How can a small protein grip a largely helical surface where greasy isoleucines and phenylalanines lie among serines and charged side chains? It has to cover the nonpolar patches while leaving the polar groups with either water or a hydrogen-bonding partner. That is the problem a bacterial DUF6036 domain-containing protein poses here for a 64-residue minibinder.

Target sequence: MKRSQLEHIIRAAGSIADDNELIVLGSASIFAQFPNIPEEFLLSIKADVFPKNKPHMSDIIDGCIGELSPFHESFGYYAHGISPETANNLPDGWDKRLIQIRNENTGGMTGLCLEIHDLIAGKYVSSREKDLQFARLIINHQMVNKTTMLERVEDLRVDAVLKGQIRQKIINDFERSTTEKI

Starting binder: QLSEEEKRALFERFAKIIYALTPPPETYTSGSPGTQKAIYQYLEEFRSLVDDDDFFDEFRRFIQ

Computed backbone of the complex, before any changes:
């Protein structure tokens, strides 16, 4: 996915929901901080979104421009309308660190995207292999720092056992990324 | 069969979709059909759902 495709999704979702503020979660949120991310980051063709002020409209977004919609078939990318509960696995304060996308391509709609450390913390909570591969790629490209990642882990709403496991995975992944490892 | 209220709700929804379809320049990917194909597909879907030629003609005039 390219940043301009996310901008198109923000405009379309905002129009359909009649909400000018779209929360963007998942890997597509990276485009707010890194607009020219290389293709090697294996980005999805979908953007996980919900309307901030009308979250109940996320199902309508999904039905109108979601997977297998005419929008998807014509453009090759789509919106995934999600519930606000998807954010329950993010560090406390994630909503205060959102980064805006708003321009002519969004039609004046505002995409409110996850800050990169909050995004990566959420990937460790999900712990699917594709999510951990993405997190390691971001670490290997030095797009996050270890101190901030460990601080965000402490703000996760998970039990102490899982939090400890996540902390250790992050430490190990930073160690693996050093130039001393061939 | 849709009620008149349901037809109006679909009218508003599909109008919003159609107006949002113009992509930014450079979003076009190899193999993507583009805006015109998407417009035709949504128009065909709208026509099928409302099953009312006069209402469909009203919609076409609205979105022109």
């Amino acid at each position: 996915m390219k940043r301009s495709q996310l901008e198109h999704i923000i405009r379309a979702a905002g129009s359909i929901a009649d909400d000018n503020e779209l929360i963007v979660l998942g890997s597509a949120s990276i485009f707010a901080q890194f607009p020219n991310i290389p293709e090697e980051f294996l980005l999805s063709i979908k953007a996980d979104v919900f309307p901030k002020n009308k979250p109940h409209m996320s199902d309508i977004i999904d039905g109108c421009i979601g997977e297998l919609s005419p929008f998807h078939e014509s453009f090759g990318y789509y919106a995934h309308g999600i519930s606000p509960e998807t954010a329950n696995n993010l560090p406390d304060g994630w909503d205060k660190r959102l980064i805006q996308i708003r321009n002519e391509n969004t039609g004046g709609m505002t995409g409110l995207c996850l800050e990169i450390h909050d995004l990566i913390a959420g990937k460790y909570v999900s712990s699917r292999e594709k999510d951990l591969q993405f997190a390691r790629l971001i670490i290997n490209h030095q797009m996050v720092n270890k101190t901030t990642m460990l601080e965000r882990v402490e703000d996760l709403r998970v039990d102490a056992v899982l939090k400890g496991q996540i902390r250790q995975k992050i430490i190990n992944d930073f160690e693996r990324s050093t130039t001393e490892k061939i | 069969q849709l009620s008149e209220e349901e037809k109006r709700a679909l009218f508003e929804r599909f109008a919003k979709i159609i107006y949002a379809l113009t992509p930014p320049p450079e979003t076009y990917t190899s193999g993507s059909p583009g805006t015109q194909k998407a417009i035709y597909q949504y128009l065909e879907e709208f026509r099928s759902l409302v099953d009312d030629d006069d209402f469909f003609d009203e919609f076409r005039r609205f979105i022109q």

All structures here are computed, and each effect on binding is a judgement drawn from the modelled interface rather than a measurement.

At the start, the binder's first helix lies against target H8, R11, A12, S15 and I16, and also reaches I60, C64, F71 and F75. Its second helix meets target C64, P70, F71, S74 and F75. Each round makes replacements in the incumbent, the best design so far.

## Round 1: A20L

Q: Binder A20, in the first helix, rests on target A12 and makes backbone hydrogen bonds to H8 and R11. Is predicted binding for A20L better than, worse than or the same as the incumbent's?

A: Far worse, so the starting design stays. The variant cannot be placed on the target with confidence. Leucine is probably too bulky for a spot where the helices approach closely.

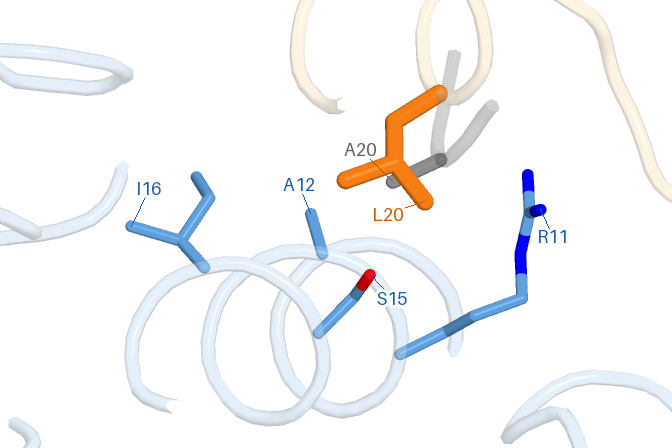
A20L near target R11, A12, S15 and I16, with the old side chain gray, the new one orange and target residues blue. Throughout, dashed lines are the polar contacts of just the one model drawn; only those that persist from model to model count as bonds in the text.

## Round 2: P25N/A38W

Q: Binder P25, in a loop, grazes target N105. Binder A38, in the second helix, sits against target F75 and makes a backbone hydrogen bond to S74. Does P25N/A38W reduce predicted binding?

A: Yes, sharply, and neither replacement is kept. No reliable bound arrangement emerges. Tryptophan may overfill the space beside target F75, though losing proline's stiffness in the loop could also matter.

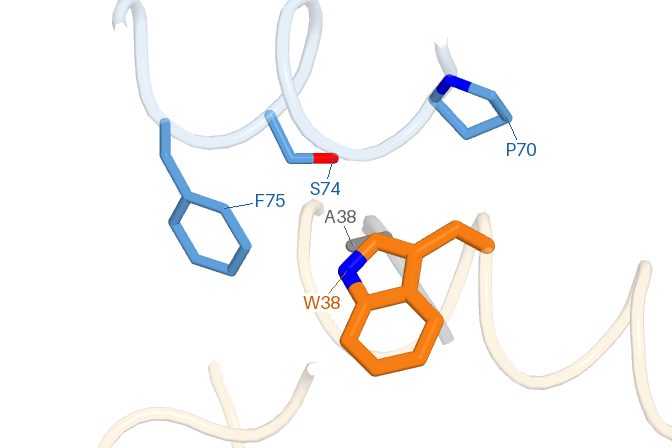
A38W beside target P70, S74 and F75.

## Round 3: R13L/G34E

Q: Binder R13, in the first helix, lies against target I60 and C64, while binder G34, in the second, brushes target S74 and F75. Is R13L/G34E predicted to bind more strongly?

A: Yes, it appears to, and it becomes the incumbent. L13 keeps the contact with target C64 and E34 settles against target S74, although binder Y42 stops packing against target F71. Leucine may suit the nonpolar patch better than arginine, and glutamate favours a helix more than glycine does, but the credit cannot be divided.

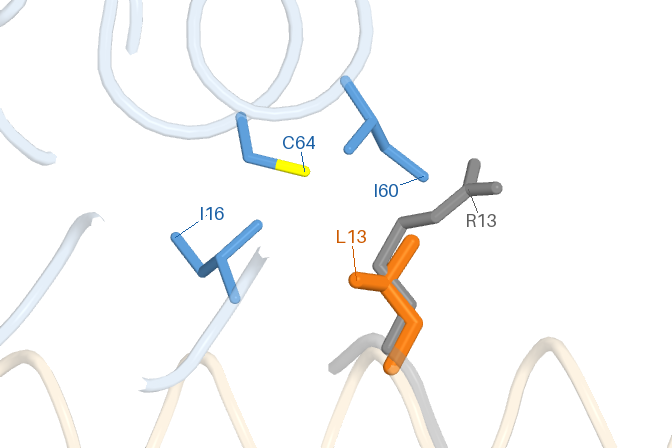
R13L beside target I16, I60 and C64.

## Round 4: L13A/K16R

Q: Binder L13 touches target C64. One turn along, binder K16 lies against target S15 and I16, with a backbone hydrogen bond to S15. What verdict would you give L13A/K16R?

A: Unfavourable; predicted binding falls steeply, and the incumbent stays. A13 has no lasting target contact. R16 adds a hydrogen bond to the backbone of target S15 and a salt bridge with D18, and binder A38 regains target F75. These gains may fail to repay the loss of leucine's nonpolar contact, though this pair does not isolate the cause.

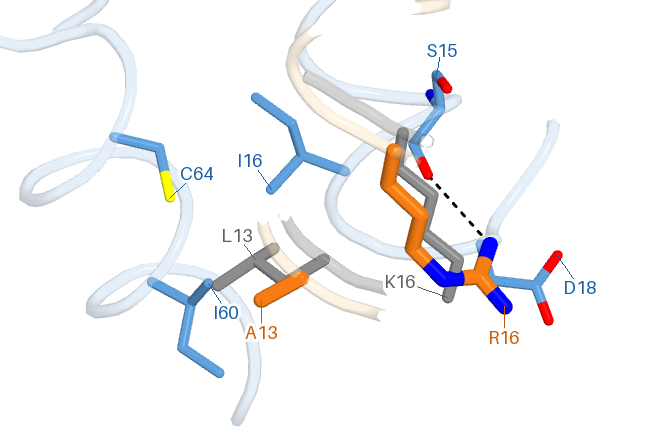
L13A/K16R with target S15, I16, D18, I60 and C64.

## Round 5: A20G

Q: In the incumbent, binder A20 rests on target A12 and makes a backbone hydrogen bond to H8. What's the verdict on A20G?

A: Favourable: modelled binding improves, and G20 is carried forward. Its backbone bonds to target R11. Binder L21 gains a backbone hydrogen bond to target H8, and binder K37 and A38 meet target S74 and F75 respectively, while binder K16 leaves target I16. Removing the methyl group probably lets the helices settle closer, which also fits leucine's poor showing here.

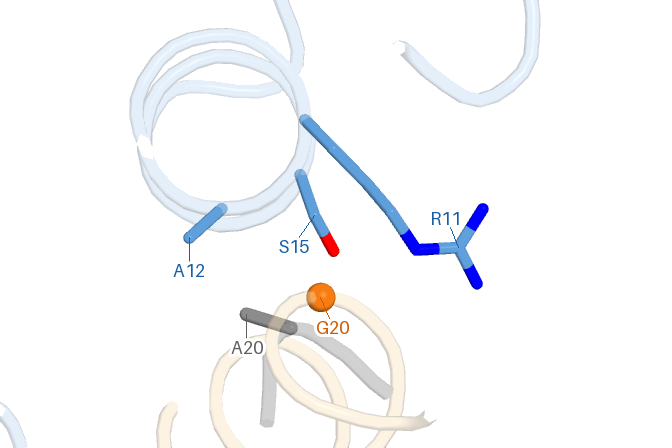
A20G facing target R11, A12 and S15.

## Round 6: K16R

Q: Binder K16 now touches target S15 and bonds to it through the backbone. True or false: compared with the incumbent, K16R changes predicted binding very little.

A: True, and lysine stays. R16 keeps those contacts and adds a hydrogen bond to the backbone of target S15. That bond may be worth little more than the bonds to water it displaces.

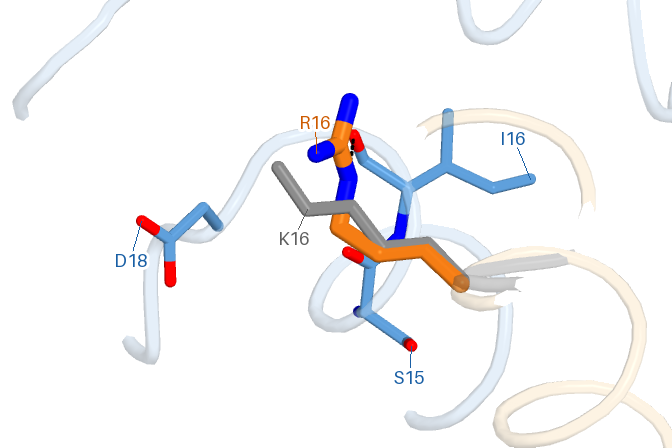
K16R near target S15, I16 and D18.

## Round 7: P24H

Q: Binder loop residue P24 has no persistent target contact in the incumbent. Is P24H expected to bind better, worse or the same?

A: About the same, so the incumbent stands. Histidine finds no lasting partner either, which likely explains the indifference.

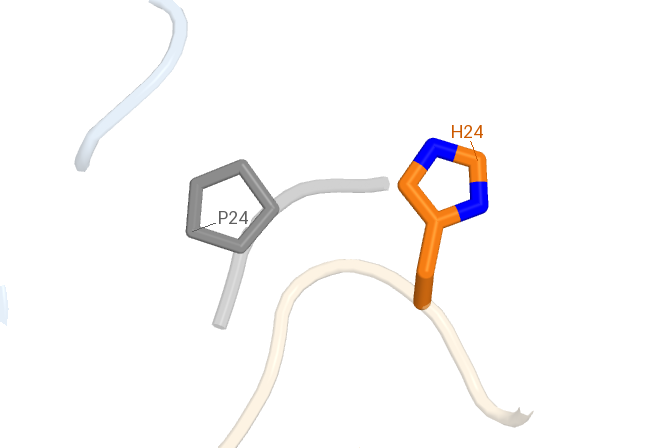
P24H, with the old binder laid onto the new pose and no target residue near enough to draw.

## Round 8: K16Y/Y42R

Q: Binder K16 contacts target S15. Binder Y42, in the second helix, lies against target P70 and F71 and hydrogen-bonds to the backbones of C64 and F71. Does K16Y/Y42R reduce computed binding?

A: Yes, greatly, and the pair is dropped. The model finds no dependable docking. Arginine probably cannot reproduce tyrosine's combination of a packing ring and a well-placed hydroxyl, but the new tyrosine at position 16 may share the blame.

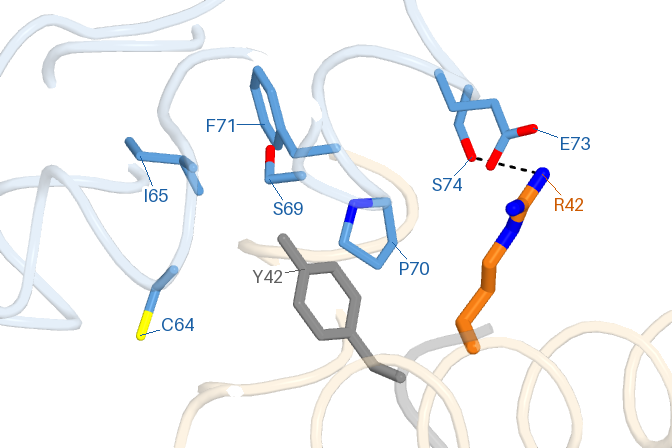
Y42R among target C64, I65, P70, F71 and their neighbours.

## Round 9: I17F/T35W

Q: Binder I17, in the first helix, nestles against target I16 and C64, while binder T35, in the second, skims target F75. Is I17F/T35W predicted to bind more strongly?

A: No, it appears to bind far more weakly and is set aside. F17 keeps the same partners, and W35 lies against target S74 and F75, with a backbone hydrogen bond to S74. Binder L21 gains target A12, I16 and I65, but binder L13 loses target C64 and binder K16 loses target S15. The larger rings may tilt the binder, lifting part of its first helix away.

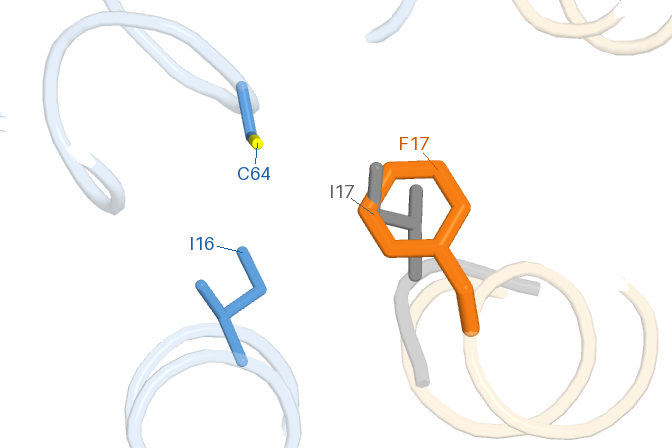
I17F beside target I16 and C64.

## Round 10: L21E

Q: Binder L21, near the end of the first helix, leans on target F71 and makes a backbone hydrogen bond to H8. What verdict would you give L21E?

A: Unfavourable; predicted binding drops a long way, so leucine stays. The bound position becomes too uncertain to read contacts from. The likely cost is stripping water from a charged carboxylate to set it against a nonpolar ring.

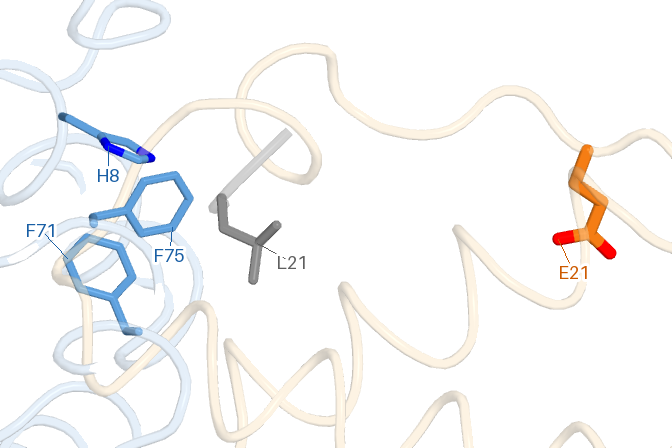
L21E laid onto the earlier design's pose, near target H8, F71 and F75.

## Round 11: P23L/Q41L

Q: Binder loop residue P23 grazes target R11. Binder Q41, in the second helix, touches target P70 and hydrogen-bonds to E73 and S74. What's the verdict on P23L/Q41L?

A: Favourable: computed binding improves, and both replacements join the incumbent. L23 still only grazes target R11. L41 gives up the hydrogen bonds and lies against target P70 and E73, and binder K37 also reaches that glutamate. Covering the proline ring with leucine may be worth more than glutamine's polar bonds, although the loop replacement could contribute too.

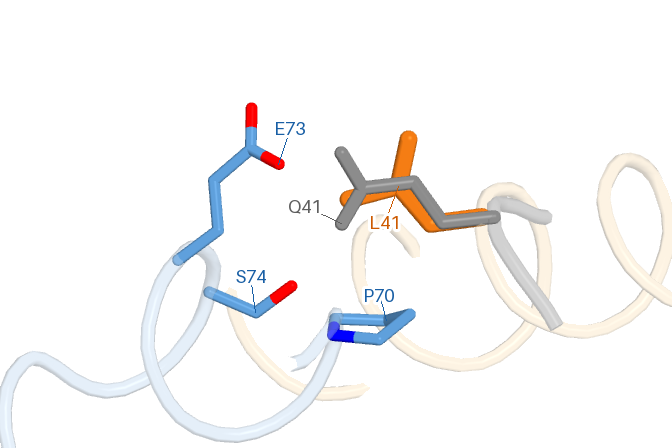
Q41L beside target P70, E73 and S74.

## Round 12: K16R/D52S

Q: Binder K16 retains just its backbone hydrogen bond to target S15, and binder D52, in a loop, has no regular target contact. True or false: K16R/D52S changes predicted binding very little.

A: False; it deteriorates badly in the model, and the incumbent stays. Yet R16 adds packing against target S15, I16 and D18, a bond to the S15 backbone and a salt bridge with D18, while binder Y42 gains packing against target C64. S52 finds no partner. The contacts do not explain the loss; perhaps D52 supports the binder's own fold.

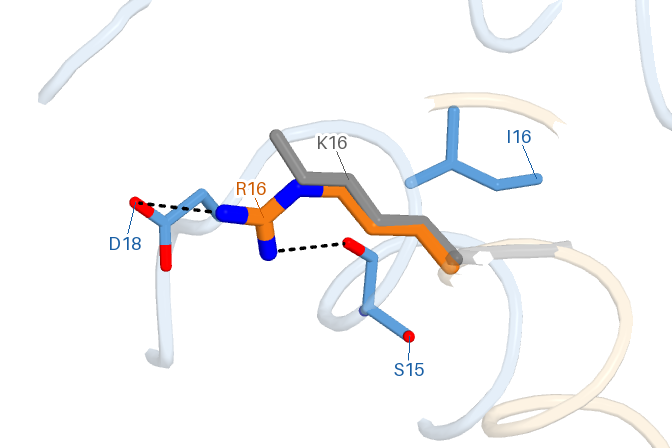
K16R alongside target S15, I16 and D18.

## Round 13: E4R/K16R

Q: Binder E4, early in the first helix, makes no sustained target contact, and binder K16 has its backbone bond to target S15. Is E4R/K16R predicted to bind better, worse or the same?

A: About the same, and neither is kept. R4 stays unengaged, while R16 again forms the salt bridge with target D18. Since K16R is neutral both here and alone, suspicion for the earlier losses falls on its companions, L13A and D52S.

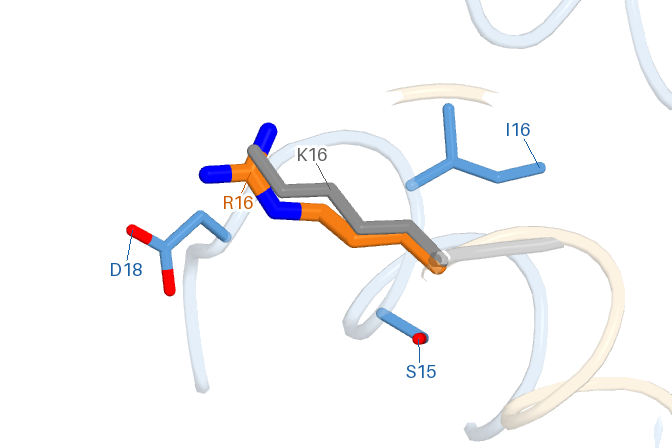
K16R with target S15, I16 and D18.

## Round 14: K37R

Q: Binder K37, in the second helix, lies along target E73 and S74. Does K37R reduce modelled binding?

A: No, predicted binding holds, and the incumbent keeps lysine. R37 touches target S74 but no longer E73. Either long, positively charged side chain seems to serve here.

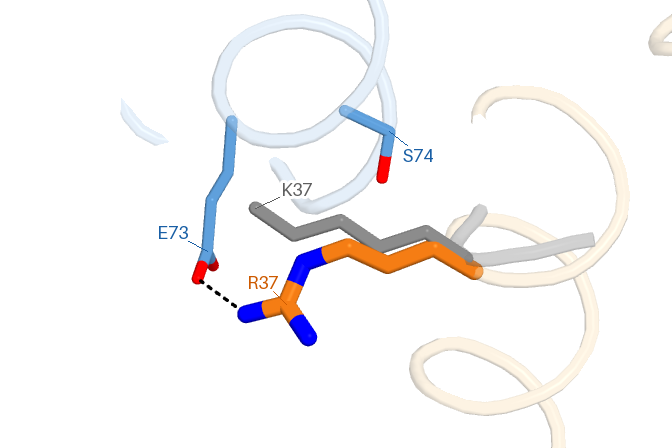
K37R beside target E73 and S74.

## Round 15: P24Q/T35M

Q: Binder P24 now lightly touches target R11 and E104, and binder T35 skims target F75. Is P24Q/T35M predicted to bind more strongly?

A: No, it appears to bind more weakly and is not adopted. M35 presses against target F75, while Q24 holds no stable contact. Extra bulk at position 35 may be unwelcome, as the tryptophan variant also suggests, but neither was tried alone.

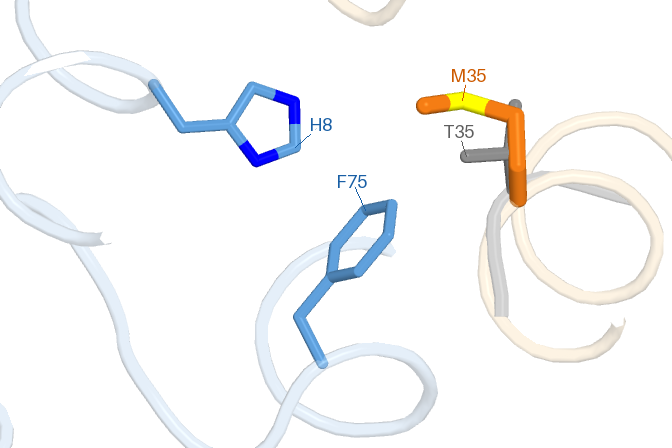
T35M near target H8 and F75.

## Round 16: Y19K

Q: Binder Y19, in the first helix, makes only glancing contact with target S15. What verdict would you give Y19K?

A: Neutral; expected binding is flat, and tyrosine stays. K19 makes a backbone hydrogen bond to target R11, but the identity of this side chain seems to matter little.

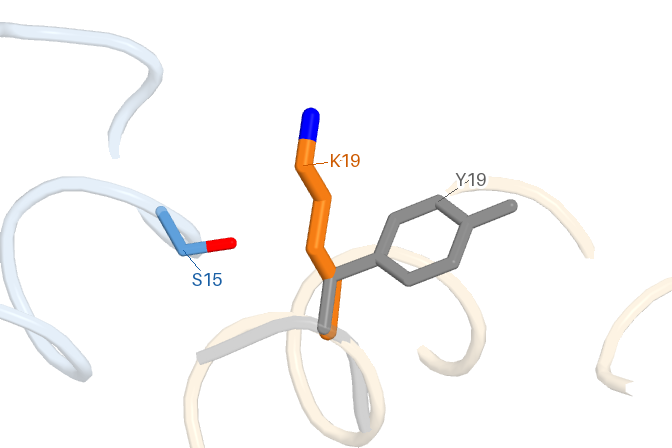
Y19K near target S15.

## What this target wants

The best design is the one from round 11. It carries R13L/A20G/P23L/G34E/Q41L, has a confidently modelled interface and is predicted to bind far better than the start.

Final binder: QLSEEEKRALFELFAKIIYGLTLPPETYTSGSPETQKAIYLYLEEFRSLVDDDDFFDEFRRFIQ

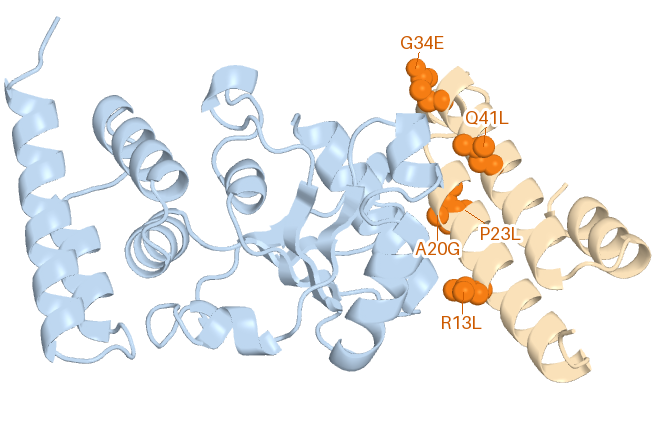
The final complex, with the target pale blue, the binder pale orange and side chains that differ from the start as orange spheres.

On the binder's first helix, the predictions favour medium-sized nonpolar side chains: L13 and I17 over target C64, with I17 also on target I16, and L21 against target F71. They prefer glycine at binder position 20, whose backbone bonds to target R11. Binder position 16 makes a backbone bond to target S15 and accepts lysine or arginine.

On the second helix, they favour keeping a small A38 against target F75 and keeping Y42, which packs against target P70 and F71 while bonding to the target backbone. Nonpolar L41 over target P70 and E34 beside target S74 and F75 complete this face, though the evidence for all four comes from paired replacements. Lysine or arginine serves at binder position 37.

The predictions argue most directly against bulk at binder position 20 and negative charge at 21. Paired replacements also caution against enlarging 17, 35 or 38, trimming 13 to alanine, and giving up Y42 or D52. An added contact, even a salt bridge to target D18, is no assurance of stronger predicted binding; a close fit and well-covered nonpolar patches appear to count for more.